The target is the Transcription regulator PadR N-terminal domain-containing protein from Actinomycetes.

Target sequence: MQPLPMITPAVVDVIEALMADLDPRWAMEIVKASGRSPGTVYLVLDRLERSGWVVSTWEDDFVREGPRRRLYRLKGDALPAARRAVAKPAVAQDPMSRPLPHPGV

Starting nanobody, numbered sequentially along the chain: EVQLLESGGGEVQPGGSLRLSCAASGFDFDWYALSWYRQAPGKQREWVSTISYIGTTYYAESVKGRFTISRDNAKNTLYLQMSSLRAEDTAVYYCAKRPLGSSSSGGPVGGYNYWGQGTLVTVKP

Co-folded model of the target and the binder:
């Protein structure tokens, strides 16, 4: 994995979205979670994938109706840097905390 | 063919410790969240713990502070370290996974649909 030359707020928001769930997510879920435009999300994902921070694959067959979607995840060797990038300075948090993912059943 | 094979169960005294393993094959292990479930005799299967694809851990309230889930992606193995065991922890323990993408928007909410055979943990009274 290569260091990113600049970690912008958009990059941080996308990394946070990639870390927030149990499973890898497709681009529109990252759009919703990050609050960034689809164009910005795709550019950030491209940068992260080209730098070796992110990999992508197709979802498994028959998990839903419709065309298979491309899923994105952080690579294991990028996790320490990703955790540092999302670490916040002392900034007030939204009092409505983001809910934790559930495992399903 | 997906396979999950639990091991490490056995008999222990209250307050004792065990480590369960789940050997996985037939899928790209690194991409999946993985879970432990348990089923005591005459009870419904209950969720114990989950580890995300990046290693974030989640625990049922009844096991927090006593159980530790971990994964070794190089060995395709999921672990559950159990300590301070109690009689109510007596159960068959199962590891589980679900299809990649099953939790994504635009599809059915997937439960875990691949299960191991289970390994029995007995905590003596």
């Amino acid at each position: 994995m290569q260091p990113l030359p600049m970690i912008t707020p958009a990059v941080v928001d996308v990394i946070e979205a990639l870390m927030a769930d149990l499973d890898p997510r497709w681009a529109m879920e990252i759009v919703k979670a990050s609050g960034r435009s689809p164009g910005t999300v795709y550019l950030v994902l491209d940068r992260l994938e080209r730098s070796g921070w992110v990999v992508s694959t197709w979802e498994d067959d028959f998990v839903r109706e419709g065309p298979r979607r491309r899923l994105y995840r952080l690579k294991g060797d990028a996790l320490p840097a990703a955790r540092r990038a999302v670490a916040k300075p002392a900034v007030a948090q939204d009092p409505m905390s983001r809910p934790l993912p559930h495992p399903g059943v | 063919e997906v396979q999950l094979l639990e091991s490490g169960g056995g008999e222990v005294q209250p307050g004792g410790s065990l480590r369960l393993s789940c050997a996985a094959s037939g899928f790209d292990f690194d991409w999946y969240a993985l879970s432990w479930y348990r089923q005591a005799p005459g009870k419904q299967r209950e969720w114990v713990s989950t580890i995300s694809y990046i290693g974030t851990t989640y625990y049922a309230e009844s096991v927090k502070g006593r159980f530790t889930i971990s994964r070794d992606n190089a060995k395709n193995t999921l672990y559950l370290q159990m300590s301070s065991l109690r009689a109510e922890d007596t159960a068959v323990y199962y590891c589980a996974k679900r299809p990649l993408g099953s939790s994504s928007s635009g599809g059915p909410v997937g439960g875990y649909n691949y299960w191991g055979q289970g390994t029995l943990v007995t905590v003596k009274p």

All structures and binding effects described here are computed, not measured.

## Design 1: Y32K+Y58F

In the starting binder, Tyr32 of CDR1 hydrogen-bonds to target Asp60, and Tyr58 of CDR2 rests against target Leu22. With Y32K+Y58F, predicted affinity is lower, and the starting design is kept. Phe58 still meets Leu22, whereas Lys32 loses the bond and only grazes target Asp23. That loss is the likelier cause, although the mutations are not tested separately.

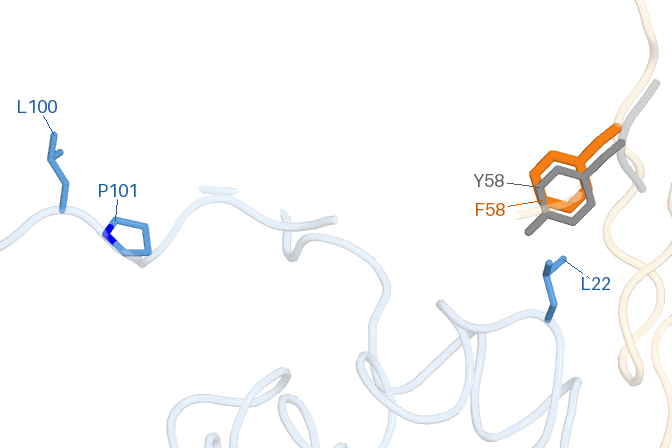
Y58F beside target Leu22, Leu100 and Pro101, with the old side chain in gray, the new one in orange and target residues in blue. Dashes in these pictures mark polar contacts in a single prediction; the text goes by what most predictions agree on, which may be fewer bonds.

## Design 2: S52V+L100M

Binder Ser52 lies against target Leu22, while Leu100 of CDR3 contacts target Pro24 and Leu71 and hydrogen-bonds through its backbone to target Asp60. Predicted affinity is far lower for S52V+L100M, and both mutations are dropped. No reliable bound structure emerges, so contacts cannot show which is responsible.

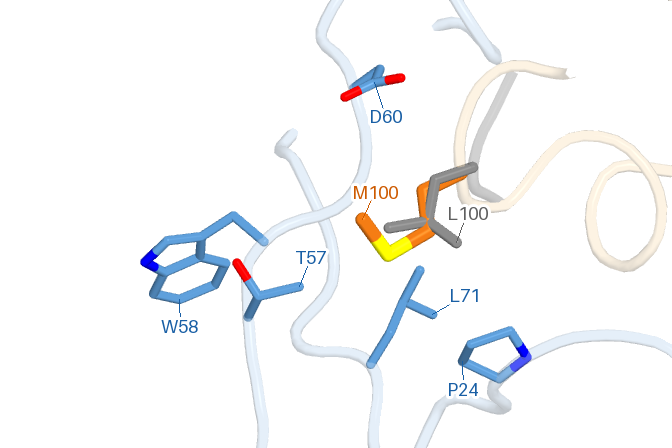
L100M with target Pro24, Thr57, Trp58, Asp60 and Leu71.

## Design 3: Y112H

Y112H replaces a CDR3 tyrosine that has no stable contact with the target. Predicted affinity is essentially unchanged, and the mutation is not adopted. His112 makes no lasting contact either, which suggests that the position contributes little.

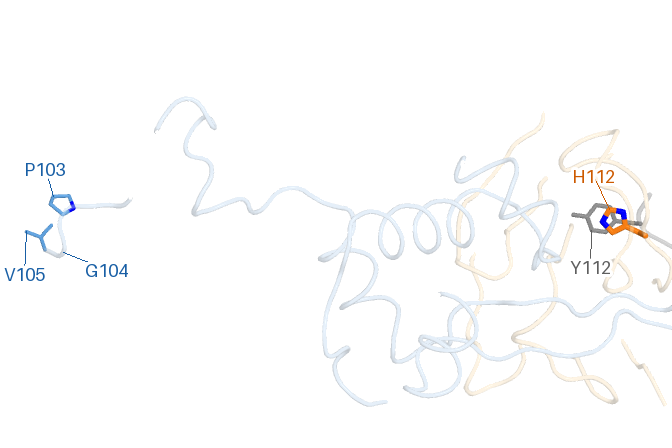
Y112H with target Pro103, Gly104 and Val105.

## Design 4: Y53W+S102F

Tyr53 of CDR2 sits against target Asp23, Pro24 and Arg73, hydrogen-bonds to the target backbone at Leu18 and Leu74, and shares a main-chain hydrogen bond with target Leu22. Ser102 of CDR3 only brushes target Val63. Y53W+S102F gives higher predicted affinity and becomes the best design so far.

Trp53 keeps the packing and the main-chain bond, now lies against Leu74, and hydrogen-bonds to the backbone of target Asp21 instead. Phe102 still only brushes Val63, and binder Ala33 loses contact with Leu22. The larger indole probably fills its site more fully, but this design alone cannot divide the credit.

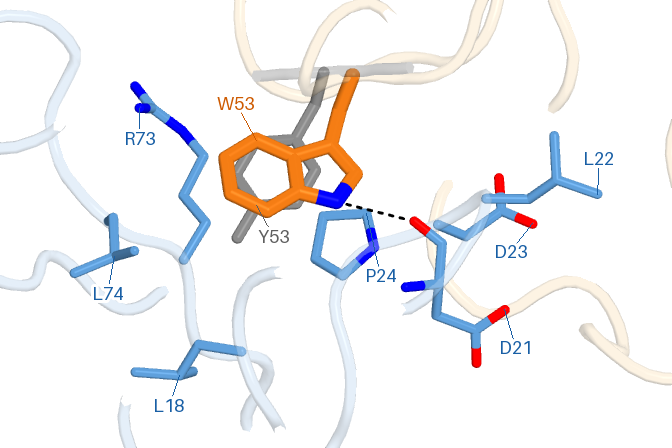
Y53W among target Leu18, Asp21, Leu22, Asp23, Pro24, Arg73 and Leu74.

## Design 5: S52T+R98P

S52T+R98P alters binder Ser52, which touches target Leu22, and Arg98 of CDR3, which forms a salt bridge with target Asp23. Predicted affinity is much lower, and the pair is discarded. The complex cannot be modelled with confidence. Proline cannot form the salt bridge and restricts the backbone, while threonine adds a branch near Leu22, so either could be at fault.

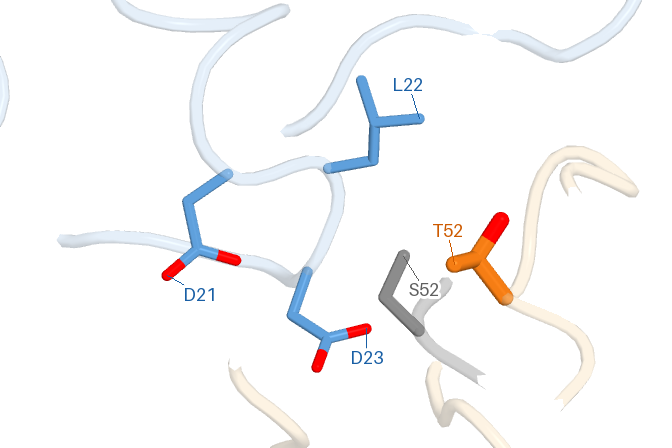
S52T with target Asp21, Leu22 and Asp23.

## Design 6: S103R

In the best design so far, Ser103 of CDR3 has no persistent target contact. With S103R, predicted affinity is higher, and the mutation is carried forward with Y53W+S102F.

Arg103 forms a salt bridge with target Glu29, lies against target Trp26 and hydrogen-bonds to the backbone of target Pro24. Binder Leu100 gains packing against target Asp60 as binder Pro99 loses it, and the hydrogen bonds from binder Trp53 to target Asp21 and binder Gly101 to target Arg69 disappear. The long, positive side chain appears to outweigh these losses by reaching an acidic helix residue and the neighboring loop together.

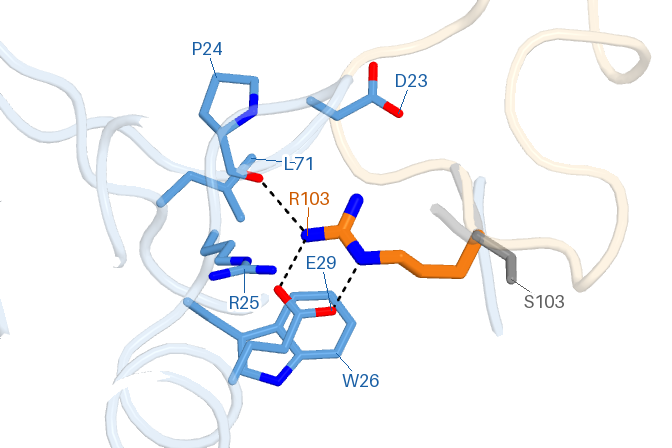
S103R with target Asp23, Pro24, Arg25, Trp26, Glu29 and Leu71.

## Design 7: W31F

Trp31 of CDR1 covers target Pro24 and a strand surface formed by Val55, Ser56, Thr57, Leu71, Tyr72 and Arg73. W31F makes predicted affinity far lower and is rejected. No dependable binding mode is found. Although aromatic, phenylalanine is probably too small to span this broad patch.

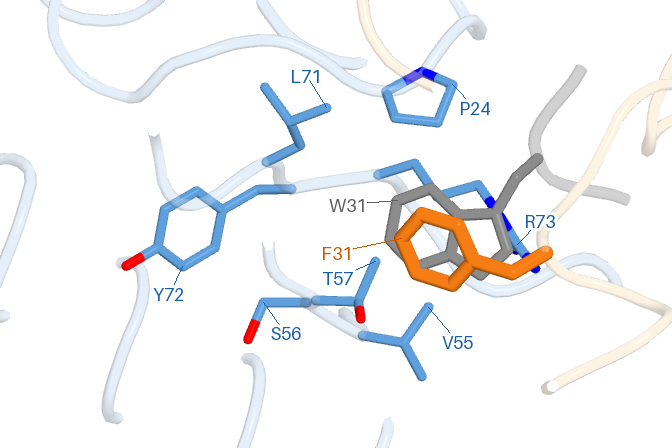
W31F with target Pro24, Val55 to Thr57 and Leu71 to Arg73.

## Design 8: R103L

R103L replaces the binder arginine that engages target Pro24, Trp26 and Glu29. Predicted affinity is lower, so Arg103 stays. Leu103 touches target Asp23 instead. Binder Gly101 regains its bond to target Arg69, and binder Pro108 leaves target Leu22. A nonpolar side chain apparently cannot substitute for the charge and hydrogen bonding of arginine.

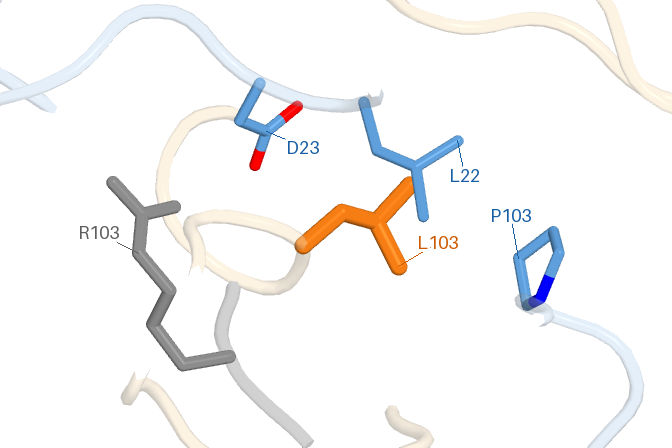
R103L with target Leu22, Asp23 and Pro103, the old binder laid onto the new pose.

## Design 9: L100Y

Binder Leu100 fits against target Pro24, Asp60 and Leu71, with its backbone hydrogen-bonded to Asp60. For L100Y, predicted affinity is much lower, and leucine is retained. The binder can no longer be placed reliably. A rigid ring with a polar tip may not fit the space that leucine occupies.

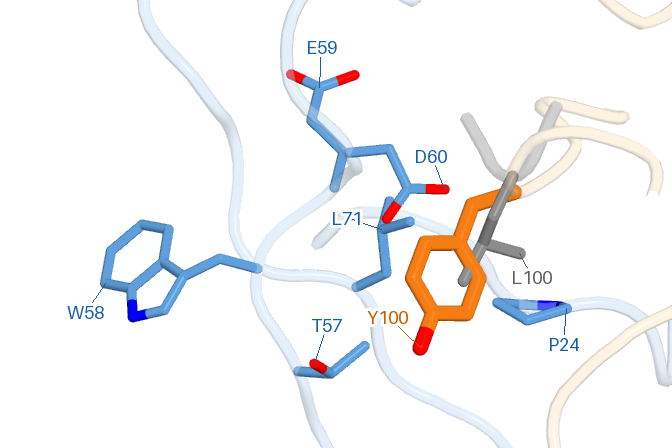
L100Y with target Pro24, Thr57 to Asp60 and Leu71.

## Design 10: G101L

Gly101 of CDR3 makes only glancing contact with target Trp26, Glu59, Val63 and Leu71. G101L yields far lower predicted affinity and is not kept. Leu101 settles against Val63, but the binder shifts. Its Asp30 loses a salt bridge to target Arg73, and its Trp31 loses target Leu71 and Tyr72, although its Trp53 gains contacts with target Leu22 and Gly76. Glycine's small size or backbone freedom probably lets the loop fit without displacing CDR1.

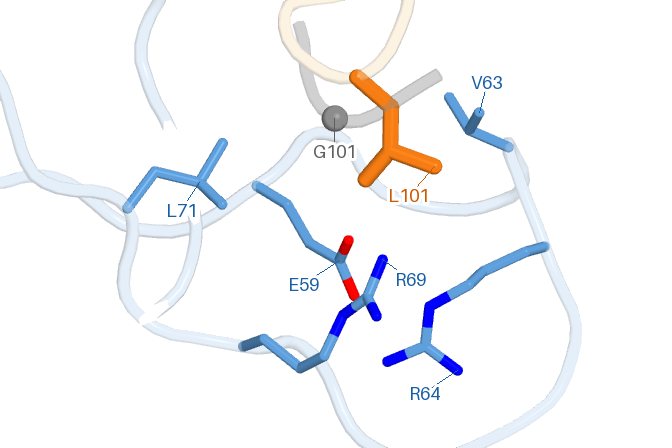
G101L with target Glu59, Val63, Arg64, Arg69 and Leu71.

## Design 11: F102L

F102L changes a binder residue that just skims target Asp23 and Val63. Predicted affinity is lower, and Phe102 remains. The backbones of binder Leu102 and Gly101 now hydrogen-bond to Asp23. CDR2 gains bonds to the target backbone at Ala20 and Asp21, but its Trp53 loses the main-chain bond to target Leu22 and contact with target Leu74, and its Tyr58 leaves Leu22. Phenylalanine may act indirectly through loop shape, though these mixed changes give no clear explanation.

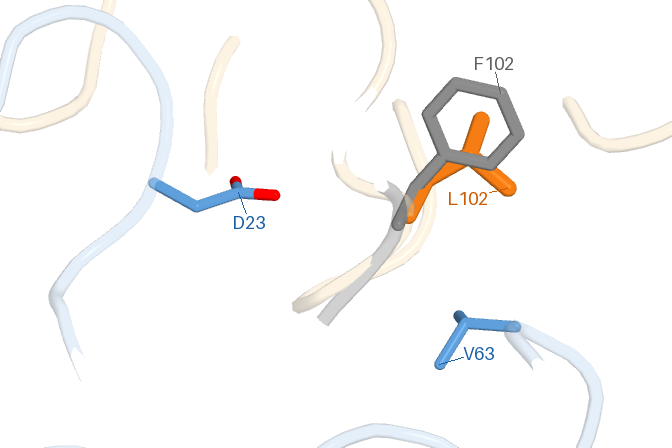
F102L with target Asp23 and Val63.

## Design 12: L100A

L100A shortens the binder leucine that sits among target Pro24, Asp60 and Leu71. The result is far lower predicted affinity, and the mutation is dropped. No trustworthy complex is obtained. Alanine could in principle make the same backbone bonds to Asp60, so the side chain itself seems necessary. Together with L100Y, this suggests a site that is selective for size and shape.

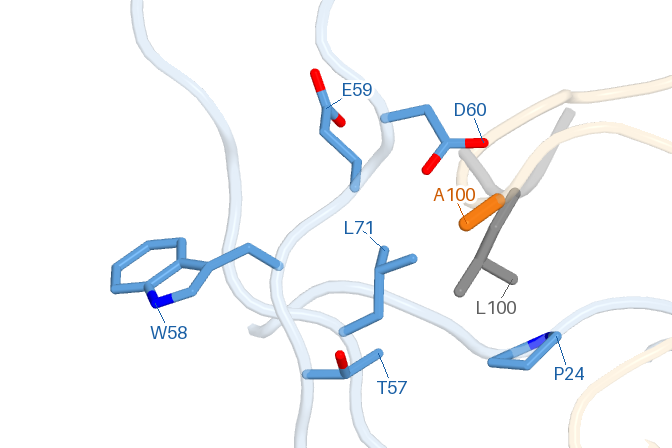
L100A with target Pro24, Thr57 to Asp60 and Leu71.

## Design 13: W53Y

Binder Trp53 contacts target Asp23, Pro24, Arg73 and Leu74 and shares a main-chain bond with target Leu22. When W53Y restores the starting residue, predicted affinity is lower, so tryptophan is kept. Tyr53 hydrogen-bonds to the backbone of target Leu18 and preserves the other contacts except Leu74. This reversion isolates position 53 and suggests that the indole's wider packing is worth more than the hydroxyl's bond.

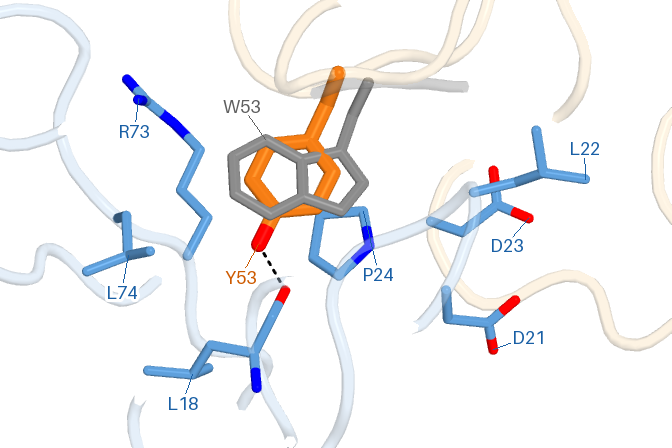
W53Y with target Leu18, Asp21 to Pro24, Arg73 and Leu74.

## Design 14: S52D+I54Y

In CDR2, Ser52 touches target Leu22, and Ile54 makes nonpolar contact with target Met19 and Leu79. Predicted affinity is much lower with S52D+I54Y, and neither mutation is retained. The bound arrangement is too uncertain to interpret. Aspartate may be repelled by target Asp21 and Asp23, or tyrosine may crowd the isoleucine site.

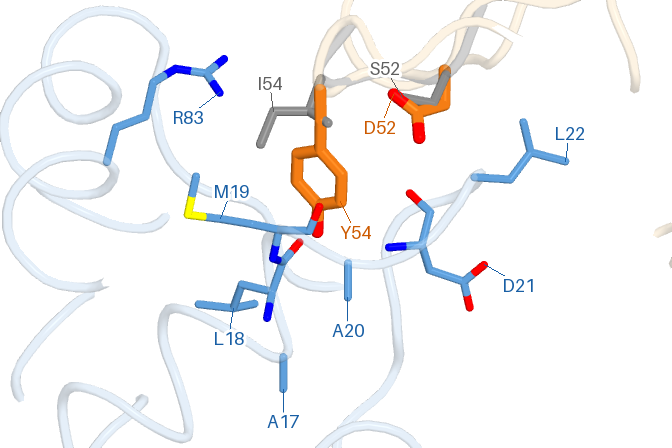
S52D+I54Y laid onto the earlier design's pose, with target Ala17 to Leu22 and Arg83.

## Design 15: V109K

Val109 of CDR3 has no stable contact with the target. V109K gives higher predicted affinity and joins Y53W+S102F+S103R in the best design so far.

Lys109 makes no lasting contact either. Elsewhere, binder Ser52 and Trp53 gain hydrogen bonds to the backbones of target Asp21 and Ala20, respectively, and the backbone of binder Gly101 bonds to target Arg69. Trp53 gives up its main-chain bond to target Leu22 and its contact with target Leu74, while binder Leu100 loses its packing against target Asp60. The contacts do not directly explain the gain, which might reflect altered loop shape or long-range attraction to acidic target residues.

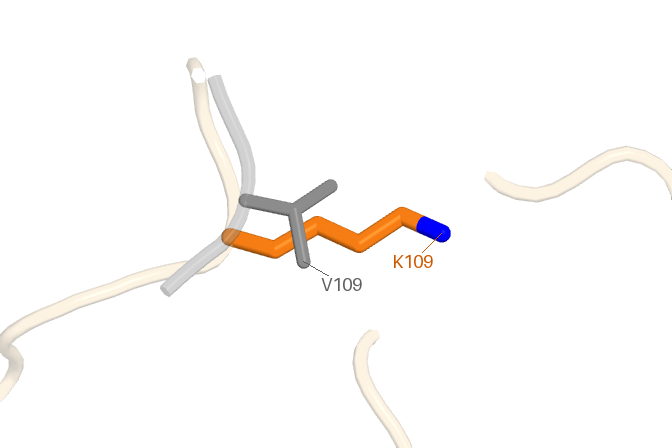
V109K, with no target residue close enough to be drawn.

## Design 16: W31Y

W31Y replaces the binder tryptophan spanning target Pro24, Val55 to Thr57 and Leu71 to Arg73. Predicted affinity is far lower, and Trp31 is retained. As with phenylalanine, no convincing complex emerges. A single ring, with or without a hydroxyl, seems unable to replace the indole.

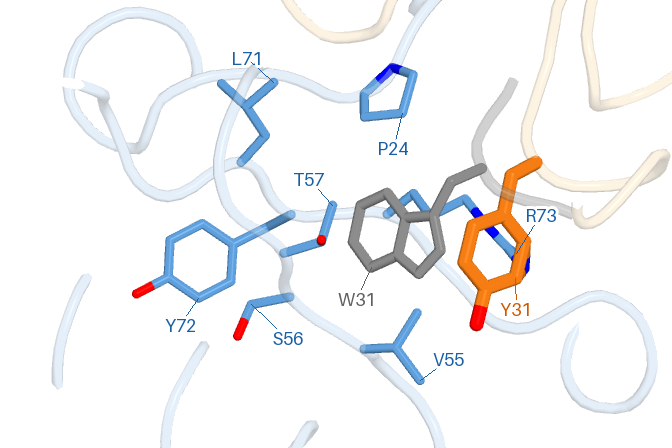
W31Y with target Pro24, Val55 to Thr57 and Leu71 to Arg73.

## Design 17: R98L

Binder Arg98 forms a salt bridge with target Asp23. With R98L, predicted affinity is much lower, and arginine stays. Leu98 finds no stable partner. Binder Ser52 and Trp53 lose their bonds to target Asp21 and Ala20, although Trp53 regains target Leu74 and binder Arg103 is no longer near the like charge of target Arg69. Loss of the salt bridge is the most likely cause.

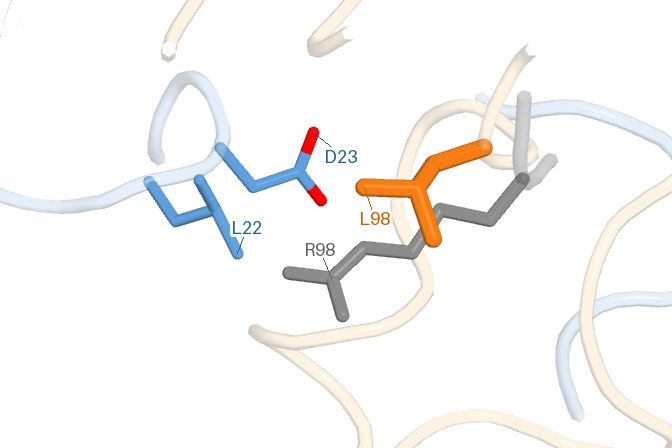
R98L with target Leu22 and Asp23.

## Design 18: W31D+P99R

Binder Trp31 covers target Pro24 and the adjoining strands, and Pro99 of CDR3 rests on target Val63. W31D+P99R has far lower predicted affinity and is discarded. No bound structure can be assigned with confidence. Given the other Trp31 mutations, a small, charged aspartate could alone account for the result, and the effect of P99R remains unknown.

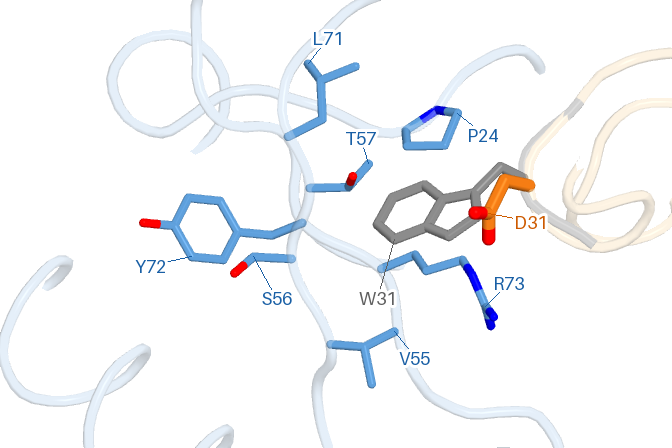
W31D laid onto the earlier design's pose, with target Pro24, Val55 to Thr57 and Leu71 to Arg73.

## Design 19: R98T

R98T puts a short polar residue in place of the binder arginine paired with target Asp23. Predicted affinity is far lower, and the mutation is rejected. Thr98 has no persistent target contact, and binder Trp53 again loses its bond to target Ala20 while regaining target Leu74. Since neither leucine nor threonine serves, the position probably needs arginine's reach and positive charge.

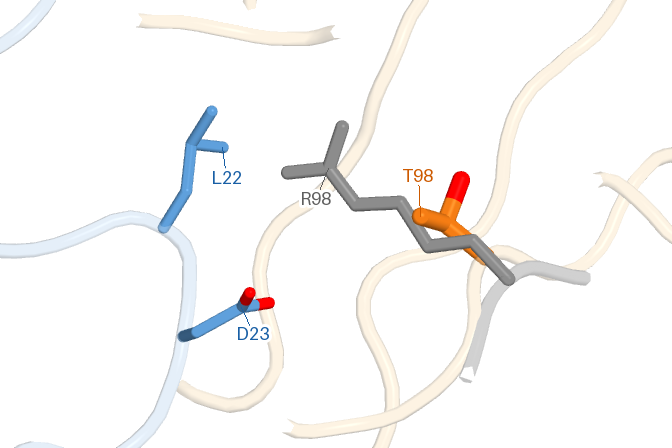
R98T with target Leu22 and Asp23.

## Final design and target preferences

The best design overall carries Y53W+S102F+S103R+V109K. Its predicted affinity is far higher than that of the starting nanobody, and its interface is modelled with confidence.

Final sequence: EVQLLESGGGEVQPGGSLRLSCAASGFDFDWYALSWYRQAPGKQREWVSTISWIGTTYYAESVKGRFTISRDNAKNTLYLQMSSLRAEDTAVYYCAKRPLGFRSSGGPKGGYNYWGQGTLVTVKP

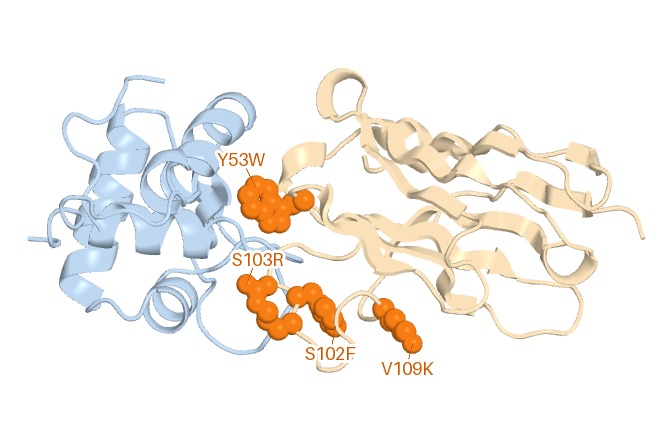
The whole final complex, with the target in pale blue, the binder in pale orange and side chains that differ from the start as orange spheres.

The predictions favor a binder anchored by Trp31, Arg98 and Leu100: a broad indole on the target's strands, a long positive side chain at target Asp23, and a medium-sized aliphatic group against target Pro24 and Leu71. They also favor glycine at binder position 101, tryptophan over tyrosine at 53, and an arginine at 103 that reaches target Glu29. Binder Phe102 is preferred to leucine and Lys109 to valine, despite little or no direct contact.

The predictions disfavor smaller rings at binder position 31, neutral replacements at 98 or 103, a much larger or smaller side chain at 100, and bulk at 101. Binder Tyr32, Ser52 and Ile54 are also reasonable to preserve, though that evidence comes only from paired mutations.